Researcher: How does a small helical protein grip a site made largely of loops, where oily and aromatic side chains lie among polar groups that must give up their water? The target is a Deinococcus oxidoreductase molybdopterin-binding domain-containing protein, possibly just one domain of it.

Target sequence: MPSSNSGPFQYLRPGRSMLPAAKPGERVMLTLESPGGRFKLTRAQLLALPTMRYTTEQPQLHRTFTYEGVPLRDLARLGGFAGKDLRVYASNGFMTIIRASDYLNTPMMLAHTAGGKTIPVLEKGPLTIVIPSNATQLPARLYSRYWVWYAVKISPAP

Starting minibinder: MEEVEELLESEEFREFVERFAKGRSDEEILKILKDYLASVEKGSQEAAFVKMLMYYYFVIRKQ

Here is the predicted structure of the unmutated complex.
């Protein structure tokens, strides 16, 4: 059920039943870490997960992009911590907590694609969390720290 | 193995830093970054970015 459309969650694709195997030398882009273990994901594996696509304005760049990415609720389920608050870590040392009520009710996603291409570092990629422009309960003015730049790890919060 | 190292390996980040530094002394750079850091919320993404930029500019780039 993680890829089924429901309310504000409208999927571009439901994800593959099996993830592609990591090729030798492939870079790990994201780690899902819990007390039960680690799940390391390459870009090819991320692209095989349930995917949404929407256009929204990045609040720090004041630029509009059409993003594709994996909903946070689907990443939490893959990591074995569905329904938990999430600790999200950026490669520059930033960390924040995203509430389960927010990512379960709003189609927040970890974006890996903008304008059909990988996301440049200067545009806050290669992985960044984005929120739909119509999510009035999570206005960017108050929730800019949910828009995590250079995201590299997600783990459950206690 | 630090995640910050991957960000600092980006050619586009290095080119950004060189454009930022062009025409400015190290003292000017330090003042600009310190003033910006004082103007942003402690613990913010902006603060983390500026601290990373200071570390890169004054520690990594100088090696």
């Amino acid at each position: 059920m993680p890829s089924s459309n429901s309310g504000p969650f409208q999927y571009l694709r439901p994800g593959r039943s099996m993830l592609p195997a990591a090729k030798p030398g492939e870079r790990v882009m994201l780690t899902l870490e819990s007390p039960g273990g680690r799940f390391k994901l390459t870009r090819a594996q991320l692209l095989a997960l349930p995917t949404m696509r929407y256009t929204t304005e990045q609040p720090q760049l004041h630029r509009t992009f059409t993003y594709e990415g994996v909903p946070l609720r689907d990443l939490a389920r893959l990591g074995g911590f569905a329904g938990k608050d999430l600790r999200v870590y950026a490669s520059n040392g930033f960390m924040t907590i995203i509430r389960a009520s927010d990512y379960l009710n709003t189609p927040m996603m970890l974006a890996h694609t903008a304008g059909g291409k990988t996301i440049p570092v200067l545009e806050k990629g290669p992985l960044t969390i984005v929120i739909p422009s119509n999510a009035t309960q999570l206005p960017a003015r108050l929730y800019s720290r949910y828009w995590v730049w250079y995201a590299v790890k997600i783990s459950p919060a206690p | 193995m630090e995640e910050v190292e991957e960000l600092l390996e980006s050619e586009e980040f290095r080119e950004f830093v060189e454009r930022f530094a062009k025409g400015r002394s190290d003292e000017e750079i330090l003042k600009i970054l310190k003033d910006y850091l004082a103007s942003v919320e402690k613990g913010s993404q902006e603060a983390a970015f500026v601290k990373m930029l200071m570390y890169y500019y004054f520690v990594i780039r100088k090696q």

Modeller: It has to cover the nonpolar surface without leaving buried polar groups unpaired. All structures and outcomes here are computed, not measured.

Researcher: The first round puts tyrosine in place of Glu12, in the binder's second helix. What happens?

Modeller: That is expected to be a weaker binder, so the starting design remains the running best. Glu12 rests against the target's Pro120, Val121 and Leu122 and hydrogen-bonds to the backbone of the latter two. With tyrosine, no reliable pose emerges. Perhaps the ring cannot reproduce that fit.

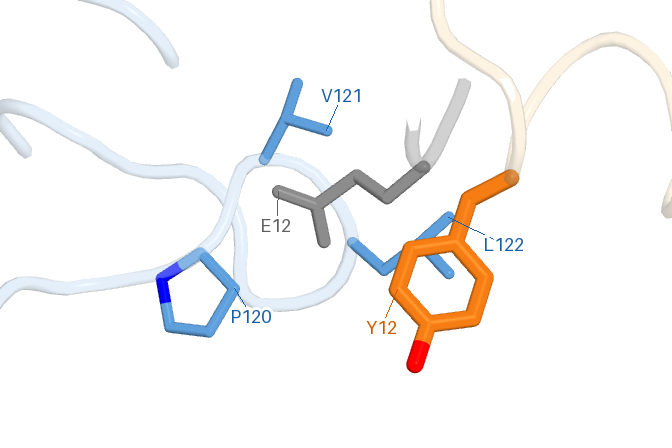
Tyrosine in place of Glu12 near Pro120, Val121 and Leu122, with the old side chain gray, the new one orange and target residues blue. Throughout, dashed lines are the polar contacts of just the one model drawn; a bond that most other predictions lack is treated as absent in the text.

Researcher: What about asparagine in place of both Gln45 and Ala48, in the fourth helix?

Modeller: We again expect a weaker binder, and neither edit stays. Gln45 packs against the target's Phe94, Val148 and Trp149 and hydrogen-bonds to the backbone of Ser144, Trp147 and Trp149. Ala48 only grazes the target's Asn92 and Phe94. The variant's placement is uncertain, and the two effects cannot be separated.

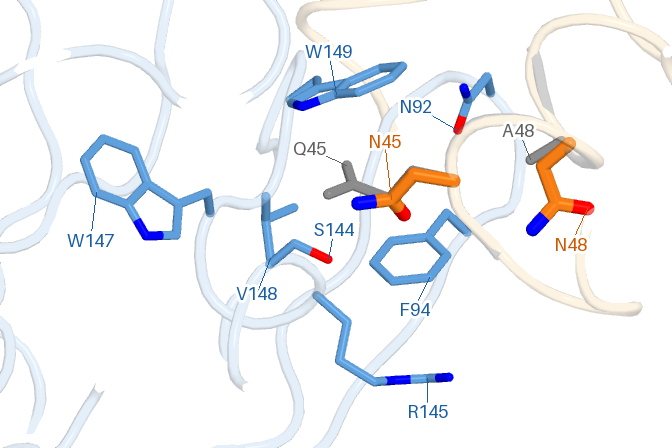
Asparagine in place of Gln45 and Ala48, laid onto the earlier pose near target Asn92, Phe94 and Trp149.

Researcher: And aspartate in place of Ser10, in the loop after the first helix?

Modeller: This is expected to be a stronger binder and becomes the running best. Serine hardly reaches the target's Val121, whereas aspartate packs against it. The binder's Phe13 settles onto Val121 and Leu122, while Glu12 lets go of Pro120 and Val121. Valine offers no charge to pair with, so I suspect a better-seated loop.

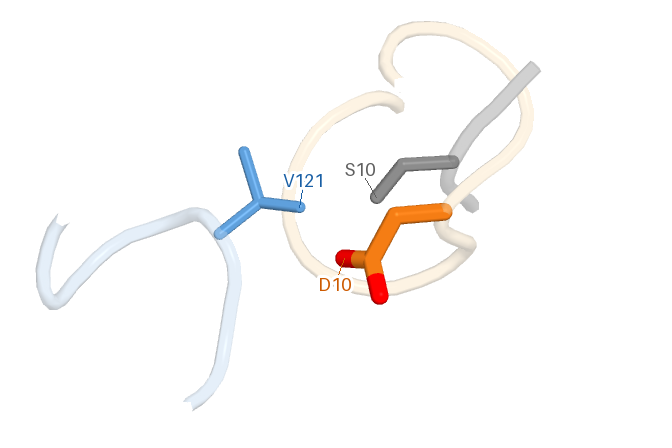
Aspartate in place of Ser10, beside target Val121.

Researcher: Threonine in place of Phe49, in the fourth helix?

Modeller: Predicted binding is about the same, so phenylalanine stays. Its packing on the target's Tyr150 gives way to a threonine hydrogen bond with Asn92. The binder's Leu7 and Ala48 also reach Asn92, but Phe13 leaves the target's Leu122. Gains and losses seem to cancel.

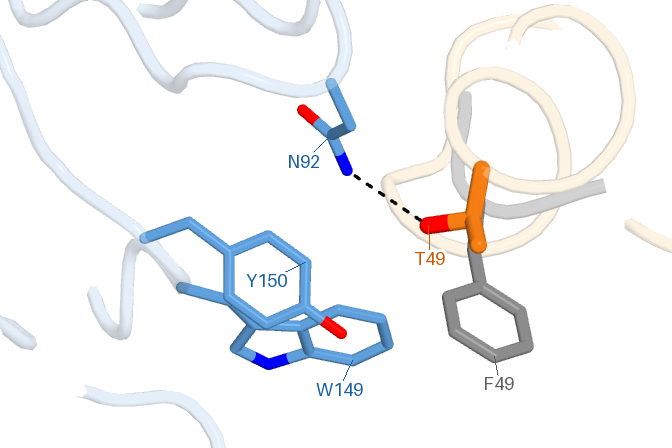
Threonine in place of Phe49, with target Asn92, Trp149 and Tyr150.

Researcher: How does leucine in place of Val4, in the first helix, fare?

Modeller: It should make a stronger binder, by prediction, and is carried forward. In the running best, valine only brushes the target's Ser91 and Asn92. Leucine packs on Asn92, plausibly through its extra reach, although the binder's Glu12 loses contact with the target's Leu122.

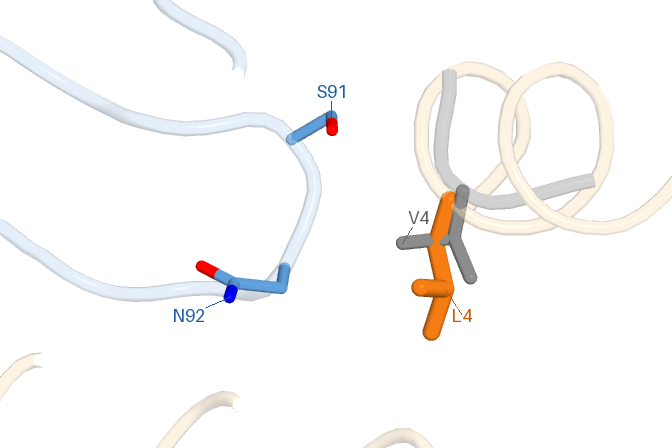
Leucine in place of Val4, near target Ser91 and Asn92.

Researcher: Methionine in place of Phe16, in the second helix?

Modeller: Neither a stronger nor a weaker binder is expected, and Phe16 remains. Both side chains lie against the target's Leu122, which suggests that this contact needs nonpolar surface but not necessarily a ring.

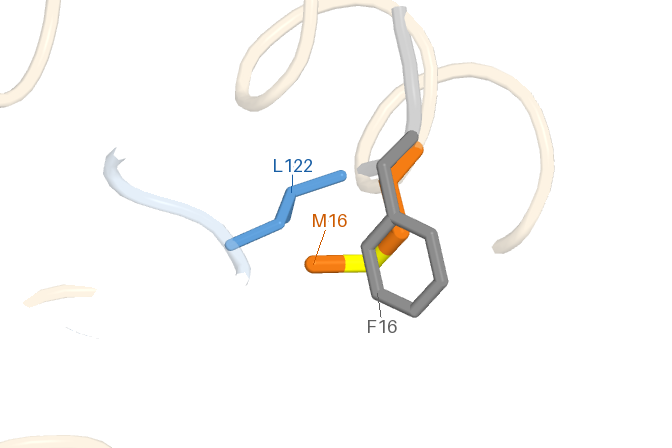
Methionine in place of Phe16, beside target Leu122.

Researcher: Take two loop edits together: serine in place of Asp10 and asparagine in place of Gly43.

Modeller: The expectation is a much weaker binder, so both are dropped. Serine gives up aspartate's packing on the target's Val121, and the binder's Phe13 and Phe49 lose Val121 and Trp149 respectively. Position 43 scarcely meets the target's Phe94 either way. Undoing the earlier gain probably contributes, and replacing glycine may strain its loop.

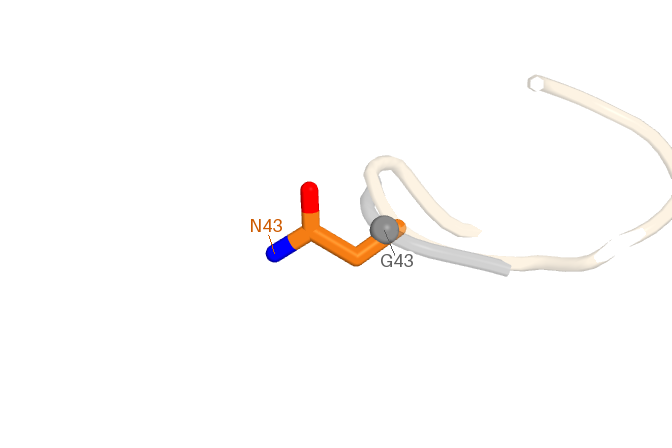
Asparagine in place of Gly43, with no target residue close enough to draw.

Researcher: Now tryptophan in place of both Asp10 and Phe13, with serine in place of Glu46 in the fourth helix.

Modeller: A far weaker binder is expected, and the running best stands. The original residues pack on the target: Asp10 on Val121, Phe13 on Val121 and Leu122, and Glu46 on Trp149. The variant has no dependable pose. Two bulky indoles may crowd one loop, but no single edit can be blamed.

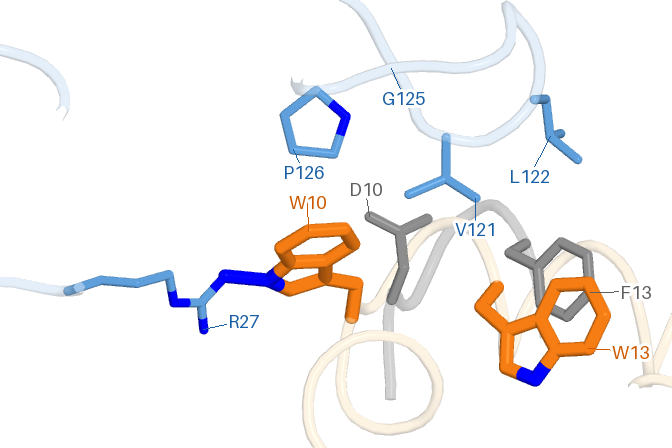
Tryptophan in place of Asp10 and Phe13, near target Val121, Leu122, Gly125 and Pro126.

Researcher: What does tyrosine in place of Gln45 do alone?

Modeller: It is expected to be a much weaker binder and is set aside. Glutamine fits against the target's Phe94 and Trp149 while its amide bonds to the loop backbone. With tyrosine, the binder cannot be placed with confidence. A rigid ring probably cannot offer that bonding geometry in the same space.

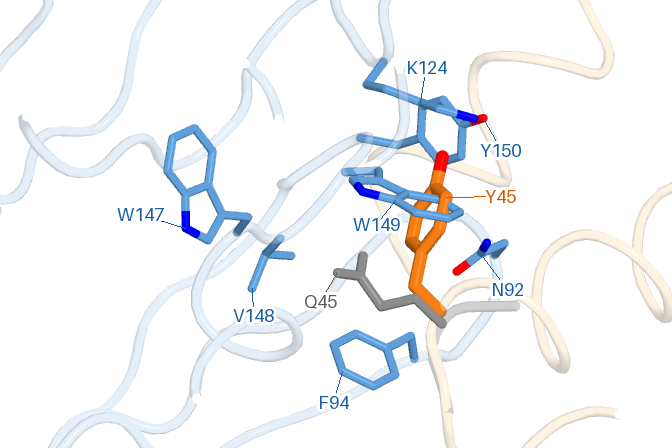
Tyrosine in place of Gln45, laid onto the earlier pose near target Phe94, Trp147 and Trp149.

Researcher: And tyrosine in place of Gln45 together with glutamine in place of Phe49?

Modeller: Against the running best, this pair is expected to give a weaker binder, so it goes too. The pose changes: Tyr45 packs on the target's Phe94 and Arg145, while Gln49 touches Phe94 and hydrogen-bonds to the Met95 backbone. Both positions leave Trp149, and the new contacts apparently do not compensate.

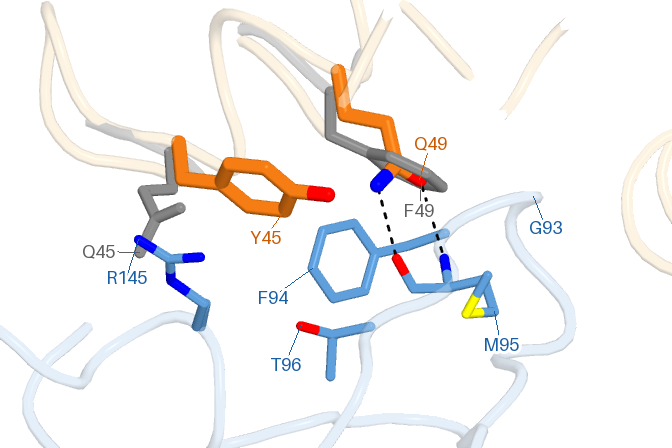
Tyrosine in place of Gln45 and glutamine in place of Phe49, with the old binder laid onto the new pose near target Phe94, Met95 and Arg145.

Researcher: Lysine in place of Leu7, in the first helix?

Modeller: Expect a far weaker binder, so leucine is retained. It nestles against the target's Val121 and Tyr150, and the lysine variant finds no convincing pose. The likely cost is pulling a charged group out of water onto a largely nonpolar patch.

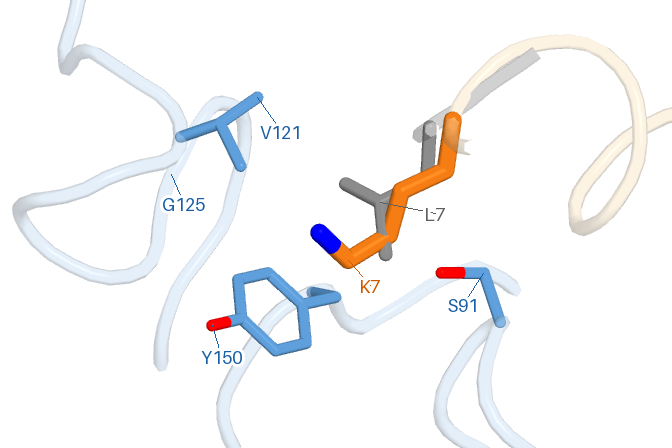
Lysine in place of Leu7, near target Val121 and Tyr150.

Researcher: What of glycine in place of Glu3, near the binder's N-terminus, plus tyrosine in place of Ala48?

Modeller: Together they are expected to make a stronger binder, the new running best. Alanine by now touches the target's Phe94, but tyrosine spans Asn92, Gly93 and Phe94. Glycine gives up most of glutamate's contact with the target's Ser91 and Val152. The binder's Met1 reaches Ser91 and its Glu6 packs on Arg27, while Leu4 leaves Asn92. The ring's wider coverage is a plausible help, though neither edit is isolated.

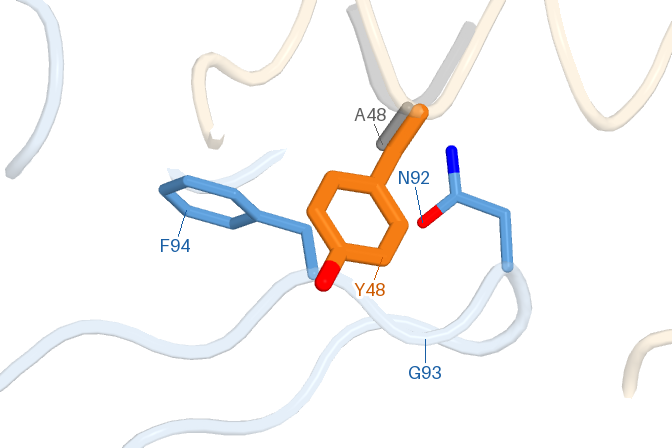
Tyrosine in place of Ala48, with target Asn92, Gly93 and Phe94.

Researcher: Next come valine in place of Ile29 in the third helix, asparagine in place of Gln45, and threonine in place of Phe49.

Modeller: The expected result is a stronger binder, and all three are kept. Position 29 has no steady target contact before or after. Asn45 loses glutamine's bond to the target's Trp147 backbone, but keeps the Trp149 backbone bond and the packing, and adds hydrogen bonds to Asn92 and Trp149. Thr49 bonds to those same two residues, which phenylalanine by now only skims. The binder's Glu46 gains a bond to the target's Gln60, while Phe13 leaves Val121.

Asn45 appeared earlier in a losing pair, and Thr49 alone made little difference. I infer that they depend on their neighbours, perhaps forming a shared polar network beside Tyr48.

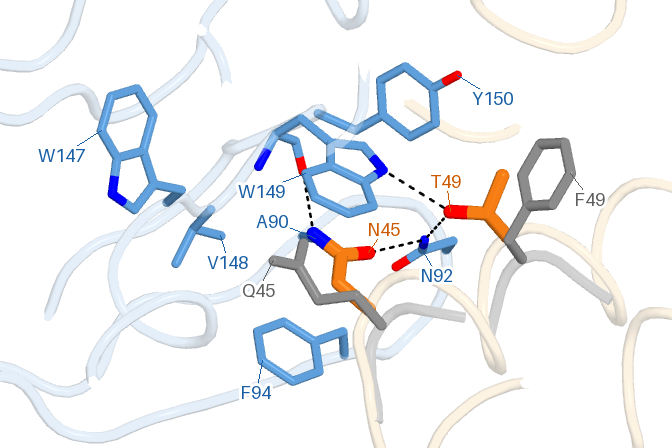
Asparagine in place of Gln45 and threonine in place of Phe49, near target Asn92, Phe94 and Trp149.

Researcher: Isoleucine in place of Leu7?

Modeller: Expected binding hardly moves, and leucine stays. Isoleucine covers the same target residues, Val121 and Tyr150, so either branched hydrocarbon seems to suit. Additions elsewhere, including a salt bridge from the binder's Glu6 to the target's Arg27, bring no clear benefit.

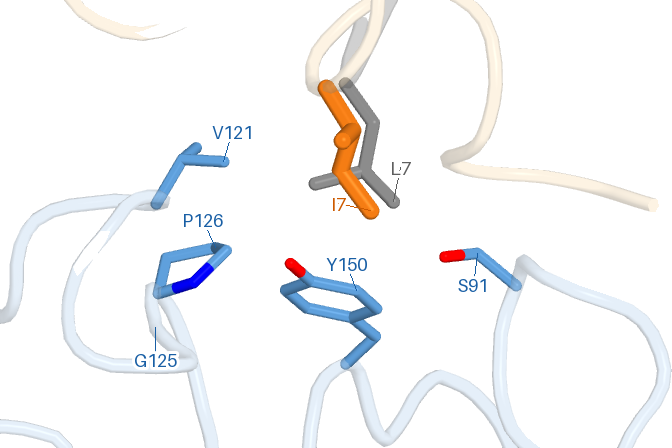
Isoleucine in place of Leu7, near target Val121 and Tyr150.

Researcher: Leucine in place of Phe13, in the second helix?

Modeller: It is expected to be a comparable binder and is not adopted. Both residues sit at the fringe of the target's Val121 and Leu122, so there is probably little to lose. The binder's Met52 picks up the target's Tyr150, without evident effect.

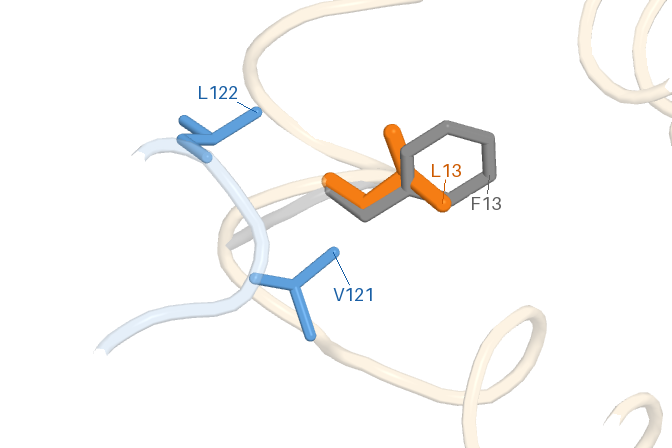
Leucine in place of Phe13, near target Val121 and Leu122.

Researcher: Alanine in place of Asn45?

Modeller: That is expected to be a much weaker binder, so asparagine remains. A methyl group cannot make the amide's hydrogen bonds to the target's Asn92 and Trp149, and it offers Phe94 less surface. No trustworthy pose is found, consistent with the loss of an anchor.

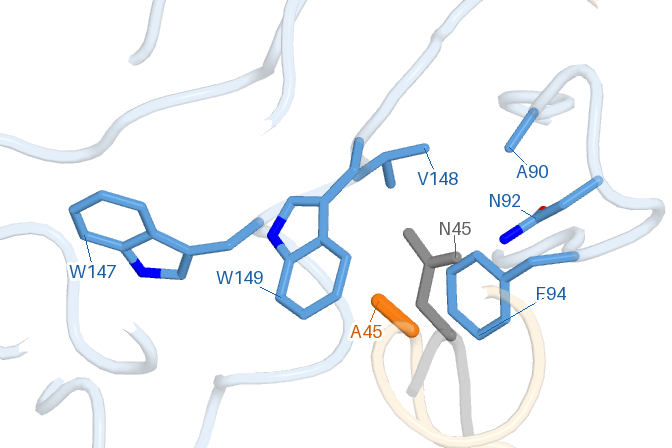
Alanine in place of Asn45, near target Asn92, Phe94 and Trp149.

Researcher: Lysine in place of Gly3, with glutamine in place of Leu4?

Modeller: The pair is expected to yield a weaker binder and is discarded. Unlike glycine, lysine packs on the target's Ser91 and Val152 and bonds to the Val28 backbone, but it brings positive charge close to Arg27. Position 4 barely meets the target either way. Repulsion may outweigh the added contacts, even with the binder's Glu6 now salt-bridged to Arg27, though glutamine could share the blame.

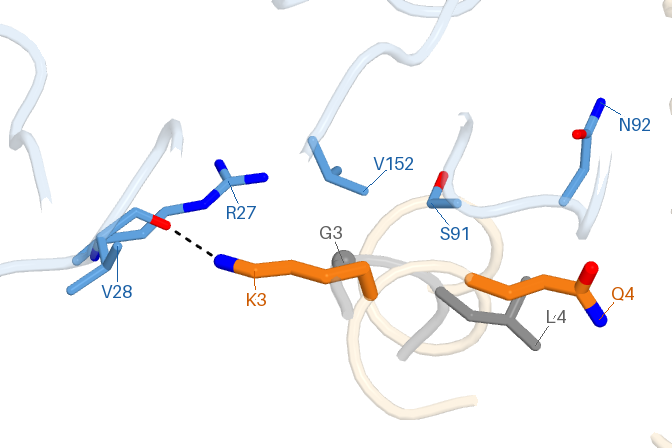
Lysine in place of Gly3 and glutamine in place of Leu4, near target Arg27, Val28, Ser91 and Val152.

Researcher: Tryptophan in place of Asn45?

Modeller: A far weaker binder is expected, leaving the running best unchanged. Asparagine bonds to the target's Asn92 and Trp149, whereas the tryptophan variant has no credible pose. The indole is probably too large, and it lacks the amide's ability to both donate and accept hydrogen bonds.

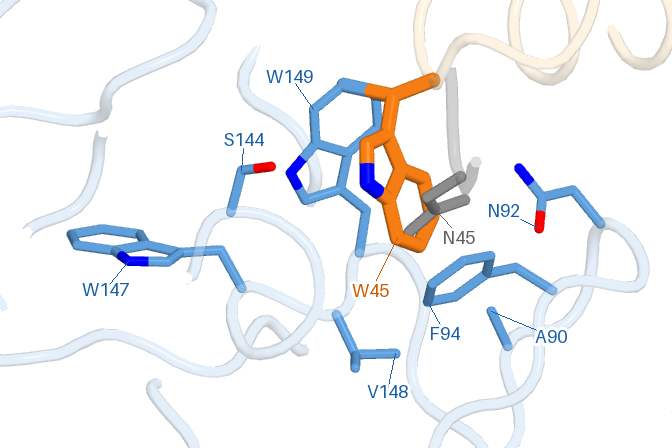
Tryptophan in place of Asn45, near target Asn92, Phe94 and Trp149.

Researcher: Which design comes out best overall?

Modeller: The one carrying Gly3, Leu4, Asp10, Val29, Asn45, Tyr48 and Thr49. It is expected to be a much stronger binder than the start, and its interface is predicted with confidence.

Final sequence: MEGLEELLEDEEFREFVERFAKGRSDEEVLKILKDYLASVEKGSNEAYTVKMLMYYYFVIRKQ

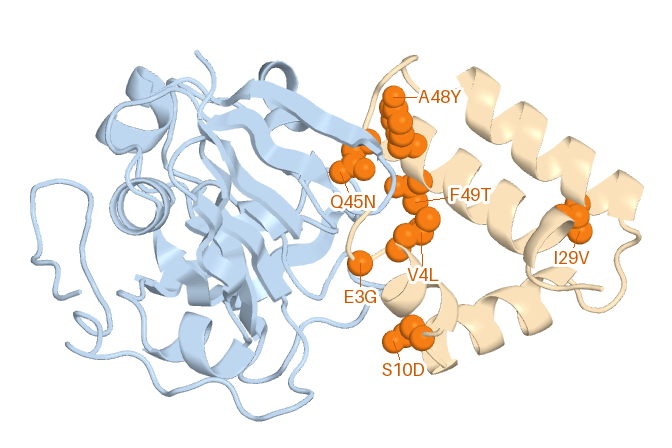
The final complex, with the target pale blue, the binder pale orange and side chains that differ from the start as orange spheres.

Researcher: So what does this target want from a binder?

Modeller: At the target's Asn92, Phe94 and Trp149, the predictions favor an amide at binder position 45. Asparagine does best in combination with a small hydroxyl at 49 and tyrosine at 48 lying across Asn92 to Phe94. Alongside, the binder's Glu46 bonds to the target's Gln60, and Met52 packs on Asn92.

At the target's Val121, Leu122 and Tyr150, they favor leucine or isoleucine at binder position 7, aspartate over serine at 10, and a nonpolar residue such as phenylalanine or methionine at 16.

They disfavor alanine or large rings at 45, lysine at 7 and tyrosine at 12. With less certainty, because those edits come in combinations, they also argue against tryptophans at 10 and 13 and positive charge near the target's Arg27.